# Redesigning an antibody Fv against a DUF982 domain-containing protein from Hyphomicrobiales

The target is a small DUF982 domain-containing protein, and the surface considered here poses a mixed chemical problem. Greasy residues lie close to charges of both signs, so a binder must cover the former without stranding the latter. The binder is an antibody Fv, with the heavy chain written H: and the light chain L:. Its residues are numbered sequentially along each chain. All structures and binding outcomes below are computed predictions, not measurements, and whether any of these sequences really binds is unknown.

Target sequence: MNDRLWSEAVIIEAPGRQLRVESTRDAEICLRRYWPLKDGRALNLAREACQRALSGSASPDSARRAFVEAAREAEFEIRSWS

Starting antibody sequence: VH: QVQLQESGPGLVKPSETLSLTCTVSGGSISSSNYLWGWIRQPPGKGLEWIGSINHRGSTNYNPSLKSRVTISVDTSKNQFSLKMNSMTAADTAVYYCARYGILVTFSSNKASPTEADYWGQGTLVTVSS VL: QSALTQPPSVSGAPGQRVAISCTGSSANIGAGDGVHWYQQLPRTAPKLLIYGNNKRASGVPDRFSGSQSGTSASLVITGLQPEDEADYFCQSLDFSTDAAVFGTGTKVTVL

Here is the predicted structure of the unmutated complex.
């Protein structure tokens, strides 16, 4: 019940598209179903951070930060605004 | 290197339909990575986005023009087209085609235009009363 | 749907710095897609200059830079050159209409 819109979305730039991710649930699905890497330290940390945030044992902000690091590990360009 | 070229009549009578075609070369319109858009610029004025289409024919239109605009795609010819009904003098403008990047919002799977990185040279369309 | 607001004109002498503002709303610039900038030289098509707030398109000199804060964006030209005399347009996605929206345009004059 802790899947709320992040206060700041993450826009990742992949070959051929830009993807706007706005919540921990969306990030979890991206990391599970649509991720270009099968393994990686930041990927594993982000999957865990998303699961903890969705269960309510961690903040959505911690999941967002971990997702950004997983995207950098996968060599995506991150586009965000201030 | 991608190039876009507009073609069509430069003169349209009032109340008639404008029909323009954009031919894409040096790249494929079938790519899922891009949207294909139309923009216009009245002489001496600013730019107005008309609409865009993806490779499968899904369209998105400027709400102020939506009732009179149809954009279509022909992937076998590497072309996309604009039809605009009920032309008036206010529709006199240079019409550009352009290639847009795509932003997908994950939750809705909606594809939206981002930056226009390649533009055609433009074609002046005059609506003569 | 309203255009993004830009000053009609700015001017500067060669070598000077000019800044062009682009003001929108929470539904467009403030929603975070990124602001894009185009240069339109006289009698030519617009050319992409800056995308995603601050990234320069290929071949664009580093004297051009962009930024975004809140519901506004800015294009800055340092070391102004005579060839920079052109019209400049910002663009954002409007999330309420899912439409690309251009700014009103700014003419840069080099004195």
């Amino acid at each position: 019940m802790n899947d709320r819109l992040w206060s700041e979305a993450v826009i990742i730039e992949a070959p051929g598209r830009q993807l706007r991710v706005e919540s921990t649930r969306d990030a979890e699905i991206c990391l599970r179903r649509y991720w270009p890497l099968k393994d990686g330290r930041a990927l594993n940390l982000a999957r865990e951070a998303c699961q903890r945030a969705l269960s309510g044992s961690a903040s959505p902000d911690s999941a967002r930060r971990a997702f950004v690091e997983a995207a950098r590990e996968a060599e995506f360009e991150i586009r965000s605004w201030s | 290197q991608v190039q876009l070229q507009e073609s069509g009549p430069g003169l349209v009578k009032p109340s008639e339909t404008l029909s323009l075609t954009c031919t894409v070369s040096g790249g494929s319109i079938s790519s899922s990575n891009y949207l294909w858009g139309w923009i216009r610029q009245p002489p001496g004025k600013g730019l107005e986005w008309i609409g865009s289409i993806n490779h499968r024919g899904s369209t998105n239109y400027n709400p102020s023009l939506k009732s009179r605009v149809t954009i279509s795609v022909d992937t076998s010819k590497n072309q996309f087209s604009l039809k605009m009904n009920s032309m008036t003098a206010a529709d006199t403008a240079v019409y550009y085609c352009a290639r847009y990047g795509i932003l997908v919002t994950f939750s809705s799977n909606k594809a939206s235009p981002t930056e226009a990185d390649y533009w055609g040279q433009g074609t002046l369309v005059t609506v003569s009363s | 749907q309203s255009a993004l607001t830009q000053p009609p004109s700015v001017s500067g002498a060669p070598g000077q710095r000019v800044a062009i503002s682009c003001t929108g709303s929470s539904a467009n610039i403030g929603a975070g897609d990124g602001v894009h900038w185009y240069q339109q030289l006289p009698r030519t098509a617009p050319k992409l200059l800056i995308y995603g707030n601050n990234k320069r398109a290929s071949g664009v000199p580093d004297r051009f830079s962009g930024s975004q804060s809140g519901t506004s964006a800015s294009l800055v030209i340092t070391g102004l050159q005579p060839e920079d005399e052109a019209d400049y347009f910002c663009q954002s996605l409007d999330f309420s209409t899912d439409a690309a929206v251009f700014g009103t345009g700014t003419k840069v004059t080099v004195l």

On the target, the strands supply Ile11, Glu13 and the run from Arg17 to Val21. Helical residues Asp26, Ile29 and Cys30 sit nearby, and loops add Asp3, Glu22, Ser23, Tyr34, Glu77, Arg79 and Trp81. Each variant below changes one residue of the parent sequence, meaning the best design so far.

1. The first mutation is H:Phe106Ile, in CDR-H3. The starting model gives no reliable placement for the antibody, so the contacts of H:Phe106 cannot be stated. The mutation is predicted to be strongly advantageous, and the variant becomes the parent sequence. H:Ile106 now packs against target Leu19, Asp26 and Cys30, while its backbone hydrogen-bonds to the backbone of target Arg20. A likely reason is that the smaller, still hydrophobic side chain fits this greasy patch more easily than a phenyl ring.

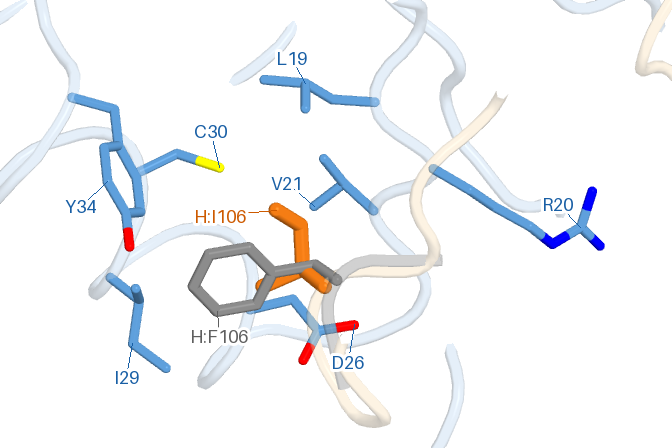
H:Phe106Ile with target residues Leu19, Arg20, Val21, Asp26, Ile29, Cys30 and Tyr34; the old side chain is gray, the new one orange and the target's residues blue. Throughout, dashed lines are the polar contacts of just the one model drawn; a bond that most other predictions lack is treated as absent in the text.

2. Next door in CDR-H3, H:Ser107 hydrogen-bonds to target Glu22. The mutation is H:Ser107Lys. This variant outperforms its parent in silico by a wide margin and is carried forward. H:Lys107 forms salt bridges with target Asp3 and Asp26, packs against Leu5 and Asp26, and hydrogen-bonds to Ser23. Two contacts disappear elsewhere: H:Leu103 on target Ile11 and L:Gln68 on target Trp81. The probable gain is charge pairing, a positive side chain meeting two acidic residues.

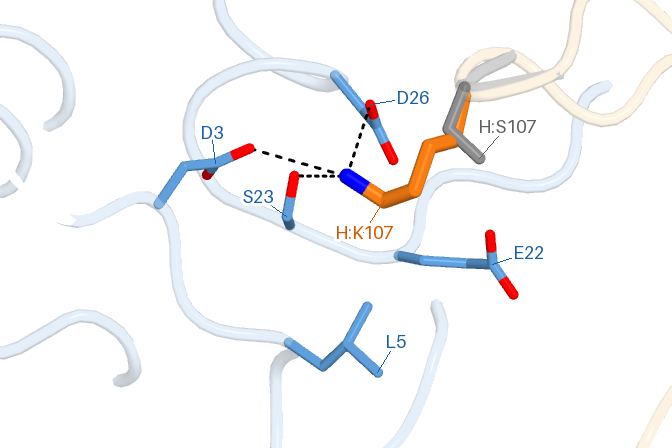
H:Ser107Lys with target residues Asp3, Leu5, Glu22, Ser23 and Asp26.

3. H:Val104 lies in the middle of CDR-H3, where its backbone hydrogen-bonds to the backbones of target Gln18 and Arg20. The mutation H:Val104Glu puts an acid there. It is predicted to be severely damaging, and the parent sequence stays. The model no longer places the antibody with confidence, so there are no new contacts to read. Because the known bonds run through the backbone, the contacts do not explain why this side chain matters so much.

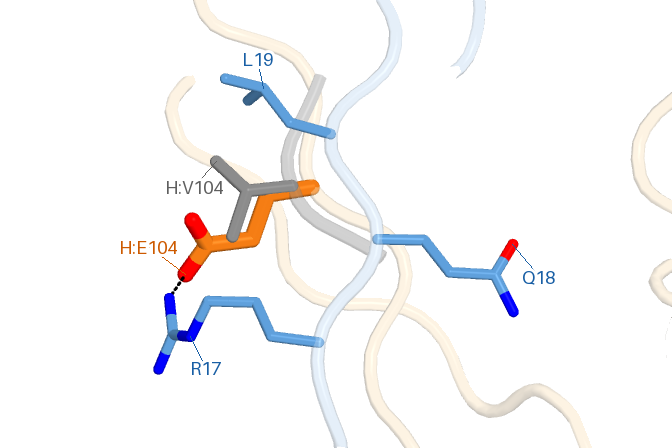
H:Val104Glu with target residues Arg17, Gln18 and Leu19.

4. One position earlier, H:Leu103 packs against target Gln18 and Arg20. The mutation is H:Leu103Tyr, which swaps a compact aliphatic side chain for a larger aromatic one with a hydroxyl. The variant underperforms badly in silico and is dropped. Again, no dependable pose emerges. The extra size may be what the site cannot accommodate, though without a pose this remains a guess.

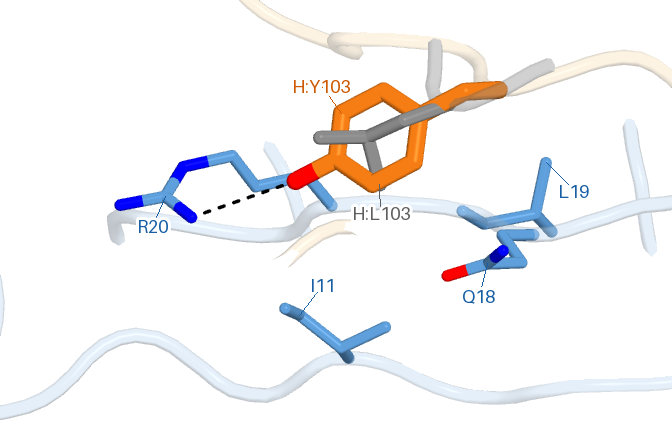
H:Leu103Tyr with target residues Ile11, Gln18, Leu19 and Arg20.

5. In the light chain, L:Phe95 of CDR-L3 packs against target Arg20. The mutation L:Phe95Ile removes the ring but keeps the position hydrophobic. It is predicted to be tolerated, with no clear change, so the parent sequence is retained. L:Ile95 makes only slight contact with Arg20, which suggests that the ring's packing adds little to the predicted binding.

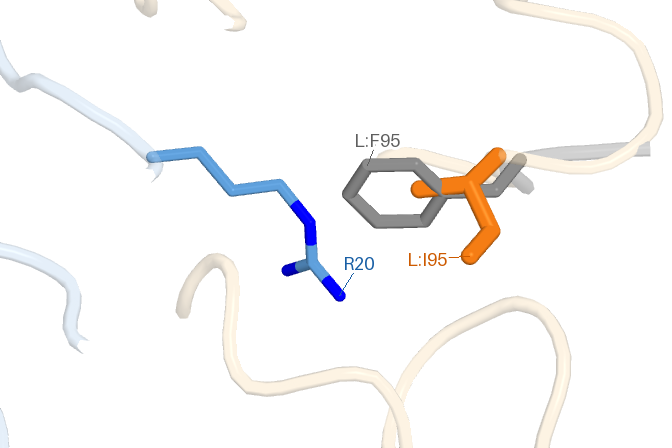
L:Phe95Ile with target residue Arg20.

6. L:Asp33, in CDR-L1, hydrogen-bonds to target Arg79 through its backbone. The mutation is L:Asp33Ser, replacing a charged side chain with a small neutral one. It is predicted to be advantageous, a clear gain though not described as a large one, and becomes part of the parent sequence. The backbone bond to Arg79 persists. Around it, the backbones of L:Gly30 and L:Gly32 gain hydrogen bonds to target Trp81 and Arg79, and L:Gln68 packs on Trp81, while L:Ala31 loses a backbone bond to Arg20. Since the original bond never needed the acidic group, losing that charge probably costs little and may help the loop settle.

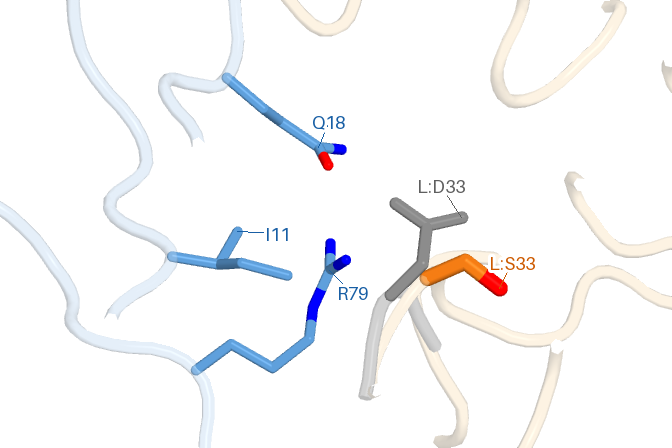
L:Asp33Ser with target residues Ile11, Gln18 and Arg79.

7. Attention returns to H:Ile106, which in the current parent packs against target Asp26, Ile29, Cys30 and Tyr34 and keeps its backbone pairing with Arg20. The mutation H:Ile106Gly deletes the side chain. It is predicted to be severely damaging, and the parent sequence stands. The glycine only grazes Arg20, Asp26 and Ile29, and the whole pose shifts. H:Lys107 loses its salt bridge with Asp3, and new contacts from H:Asn33 and H:Ile102 do not compensate. The missing hydrophobic side chain is the likely cause.

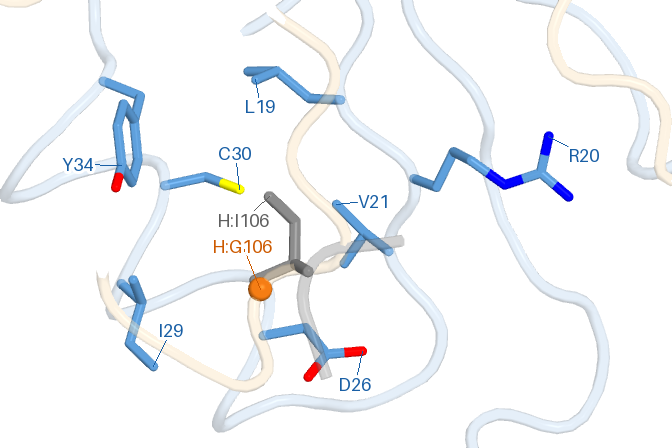
H:Ile106Gly with target residues Leu19, Arg20, Val21, Asp26, Ile29, Cys30 and Tyr34.

8. The same isoleucine, with the same contacts, is next changed by H:Ile106Thr. Threonine is also branched, but it is smaller and carries a hydroxyl. This variant falls far behind the parent sequence in silico and is not kept. The model finds no trustworthy pose, so its contacts are unknown. A polar group facing a greasy patch is a plausible explanation.

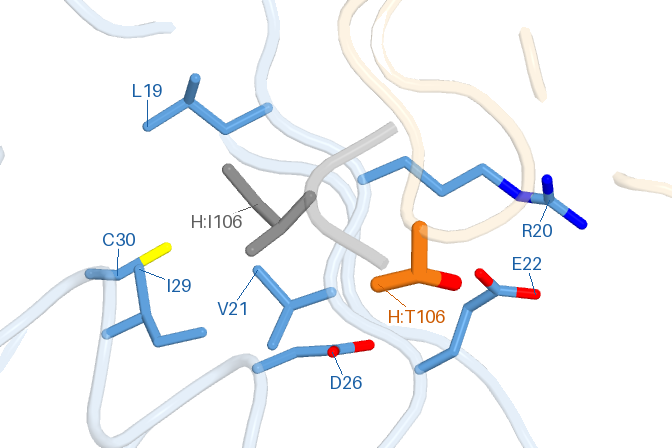
H:Ile106Thr, laid onto the earlier design's pose, with target residues Leu19, Arg20, Val21, Glu22, Asp26, Ile29 and Cys30.

9. L:Gly32, in CDR-L1, hydrogen-bonds to target Arg79 through its backbone. The mutation L:Gly32Arg introduces a long, positively charged side chain. It is predicted to be damaging, and the parent sequence remains. L:Arg32 does reach target Glu8, forming a salt bridge and packing against it. Yet the backbone bonds of L:Gly30 to Trp81 and L:Ser33 to Arg79 vanish, as does the salt bridge between L:Lys55 and target Glu13. The bulky side chain probably disturbs the loop more than its new charge pair repays.

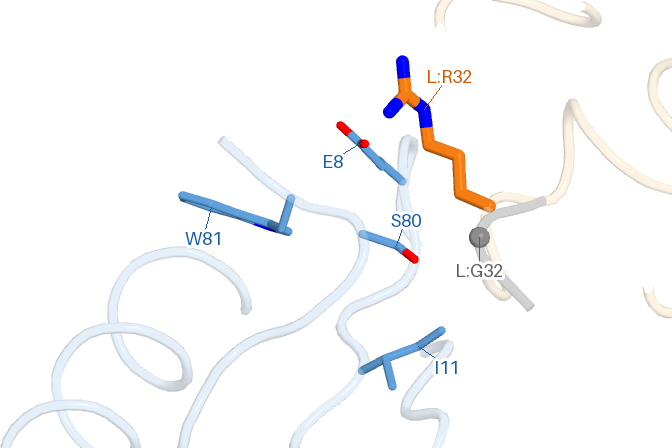
L:Gly32Arg with target residues Glu8, Ile11, Ser80 and Trp81.

10. A gentler change at the same glycine is L:Gly32Ser, starting from the same backbone bond to target Arg79. This variant also underperforms in silico, and the parent sequence is kept. The backbone of L:Ser32 now bonds to Trp81 instead, while L:Gly30 loses its own bond to that residue. Even a small side chain seems to rearrange the loop, perhaps because glycine has more backbone freedom.

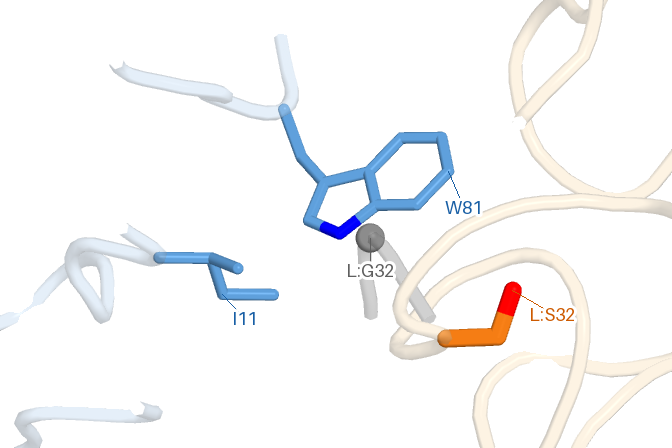
L:Gly32Ser with target residues Ile11 and Trp81.

11. Beside it, L:Ala31 makes only marginal contact with target Ile11 and Trp81. The mutation is L:Ala31Pro. It is predicted to be damaging and is not adopted. L:Pro31 packs on Trp81, but the backbone bonds from L:Gly30 to Trp81 and from L:Gly32 to Arg79 are lost, along with the packing of L:Gln68 on Trp81. Proline's rigid ring likely restrains a loop that relies on its backbone.

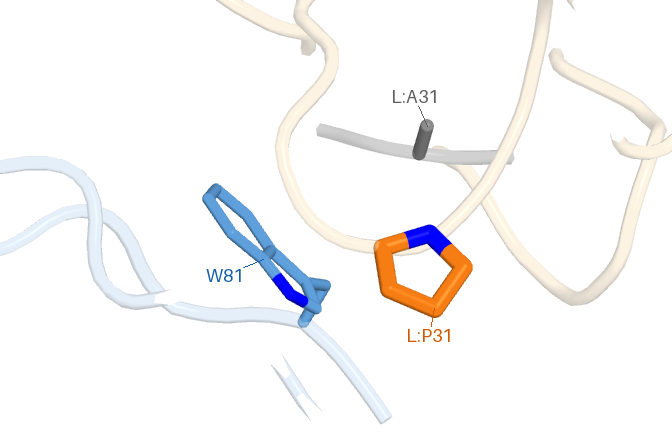
L:Ala31Pro with target residue Trp81.

12. At H:Ile106, still packed on target Asp26, Ile29, Cys30 and Tyr34 and paired with the Arg20 backbone, the mutation H:Ile106Phe restores the ring of the starting sequence. It is predicted to be damaging, so isoleucine stays. H:Phe106 keeps all these contacts and adds Leu19. However, the neighboring H:Lys107 loses its salt bridge with Asp3, its hydrogen bond to Ser23 and its packing on Asp26. The larger ring probably displaces the lysine.

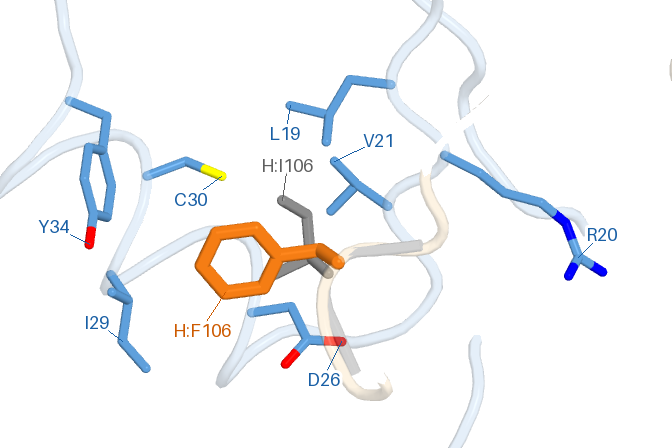
H:Ile106Phe with target residues Leu19, Arg20, Val21, Asp26, Ile29, Cys30 and Tyr34.

13. H:Ser32, in CDR-H1, hydrogen-bonds to target Arg17 through its backbone. The mutation H:Ser32Arg is predicted to be tolerated, leaving binding essentially unchanged, and the parent sequence is retained. The same backbone bond remains, and the new side chain adds no listed contact. That fits a position where the backbone does the work.

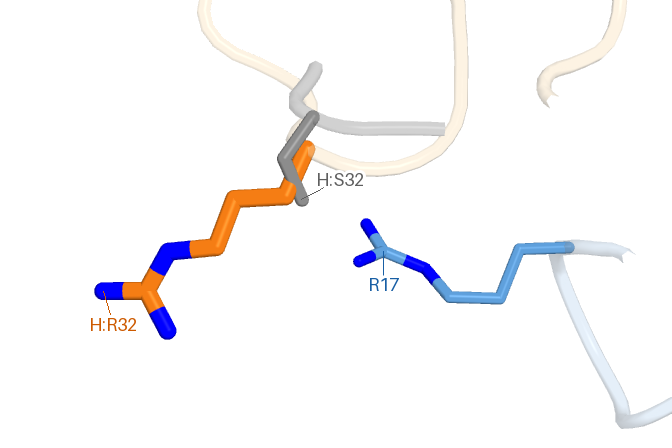
H:Ser32Arg with target residue Arg17.

14. L:Phe95 again starts from its packing on target Arg20. The mutation L:Phe95Asp offers that arginine an opposite charge. Even so, it is predicted to be damaging, and the parent sequence is unchanged. The expected salt bridge with Arg20 does form, and H:Leu103 and H:Thr105 gain packing, but H:Ile102 leaves Arg17 and L:Gln68 leaves Trp81. One possible reason is the cost of stripping water from the charged groups.

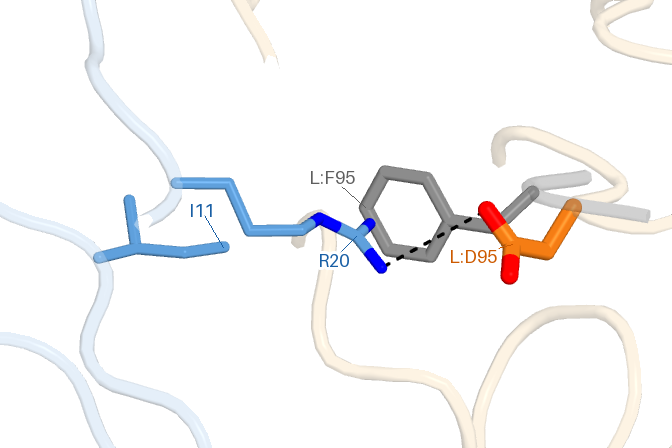
L:Phe95Asp with target residues Ile11 and Arg20.

15. L:Ser33 holds target Arg79 with a backbone hydrogen bond. The mutation L:Ser33Ala removes the hydroxyl. In silico the variant performs about as well as its parent, which is kept. The bond to Arg79 is intact, suggesting that the hydroxyl is dispensable.

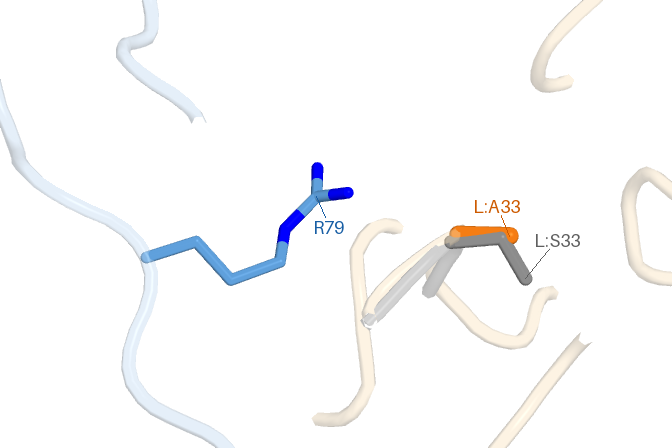
L:Ser33Ala with target residue Arg79.

16. At L:Phe95, packed on target Arg20, the mutation L:Phe95Leu trades the ring for an aliphatic side chain. It is predicted to be tolerated, with no meaningful difference, and the parent sequence is retained. L:Leu95 still packs on Arg20. Nearby contacts reshuffle: H:Leu103 gains Leu19, L:Ala31 gains a backbone bond to Arg20, and the side chain of L:Gln68 bonds to the backbone of Ser82, while H:Ile102 loses Arg17. A hydrophobic side chain appears sufficient here without aromaticity.

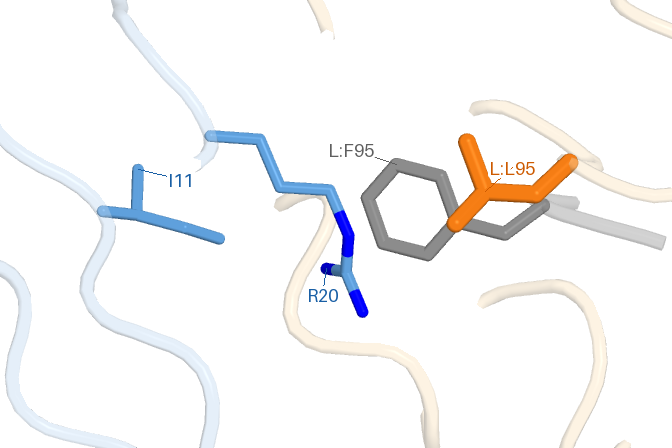
L:Phe95Leu with target residues Ile11 and Arg20.

17. H:Ser32, bonded through its backbone to target Arg17, is changed by H:Ser32Gln to a longer, neutral polar residue. The prediction is again neutral, and the parent sequence stands. The backbone bond survives and nothing new is listed, as expected if the side chain plays little part.

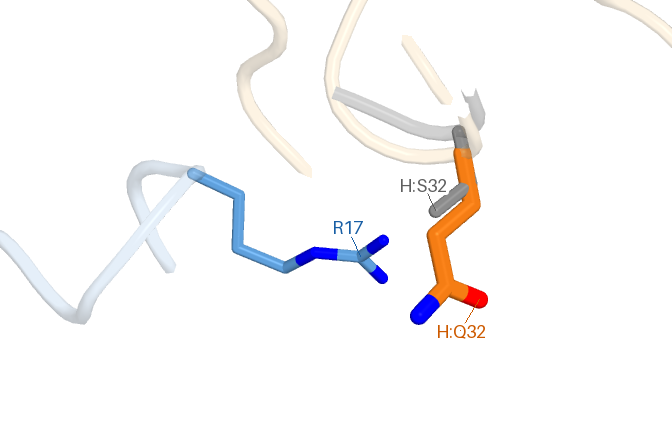
H:Ser32Gln with target residue Arg17.

18. Finally, L:Ser33, with its backbone bond to target Arg79, is mutated by L:Ser33Gly, removing the side chain altogether. The variant matches its parent closely in silico and does not replace it. The Arg79 bond persists, L:Ala31 gains a backbone bond to Arg20, and H:Leu103 loses its packing there. The side chain at position 33 therefore seems to contribute little.

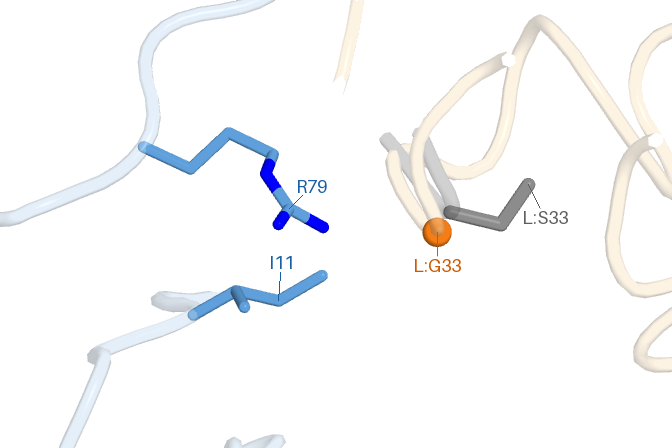
L:Ser33Gly with target residues Ile11 and Arg79.

The overall best design carries three mutations: H:Phe106Ile, H:Ser107Lys and L:Asp33Ser. It is predicted to be far better than the starting antibody, with a confidently modelled interface.

Final antibody sequence: VH: QVQLQESGPGLVKPSETLSLTCTVSGGSISSSNYLWGWIRQPPGKGLEWIGSINHRGSTNYNPSLKSRVTISVDTSKNQFSLKMNSMTAADTAVYYCARYGILVTIKSNKASPTEADYWGQGTLVTVSS VL: QSALTQPPSVSGAPGQRVAISCTGSSANIGAGSGVHWYQQLPRTAPKLLIYGNNKRASGVPDRFSGSQSGTSASLVITGLQPEDEADYFCQSLDFSTDAAVFGTGTKVTVL

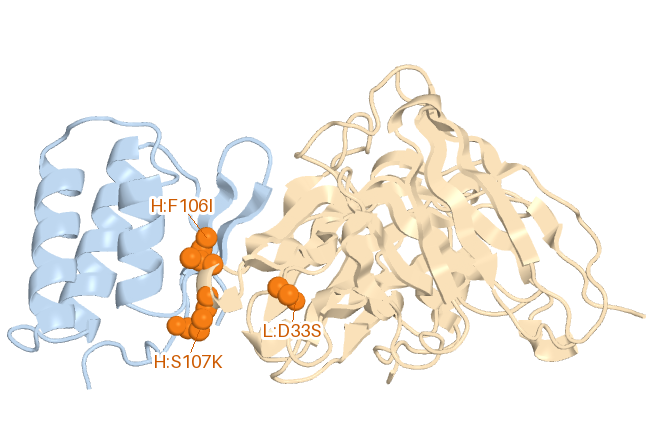
The whole final complex, with the target pale blue, the binder pale orange and the side chains that differ from the start shown as orange spheres.

What this target wants, according to the predictions, is a CDR-H3 that pairs with the strand backbone and places the right side chains beside it. Position H:106 calls for a mid-sized hydrophobic residue: isoleucine is favored over phenylalanine, and glycine and threonine fare much worse. Position H:107 favors lysine over serine, apparently because target Asp3 and Asp26 welcome a positive charge. H:Leu103 and H:Val104 are best left alone, since tyrosine at the first and glutamate at the second are predicted to be very harmful, although only one replacement was tried at each.

The light chain contributes mainly through the backbone of CDR-L1, near target Arg79 and Trp81. The predictions favor keeping L:Gly32 and avoiding proline at L:31. At L:33, serine, alanine and glycine perform alike and aspartate does worse, so a small uncharged residue is enough. L:95 accepts phenylalanine, leucine or isoleucine but not aspartate, despite the arginine beside it. H:32 tolerates serine, arginine or glutamine, so it offers freedom rather than leverage. The broader lesson is that a new salt bridge is predicted to help when it leaves the rest of the interface working, as at H:107, and not simply because opposite charges can meet.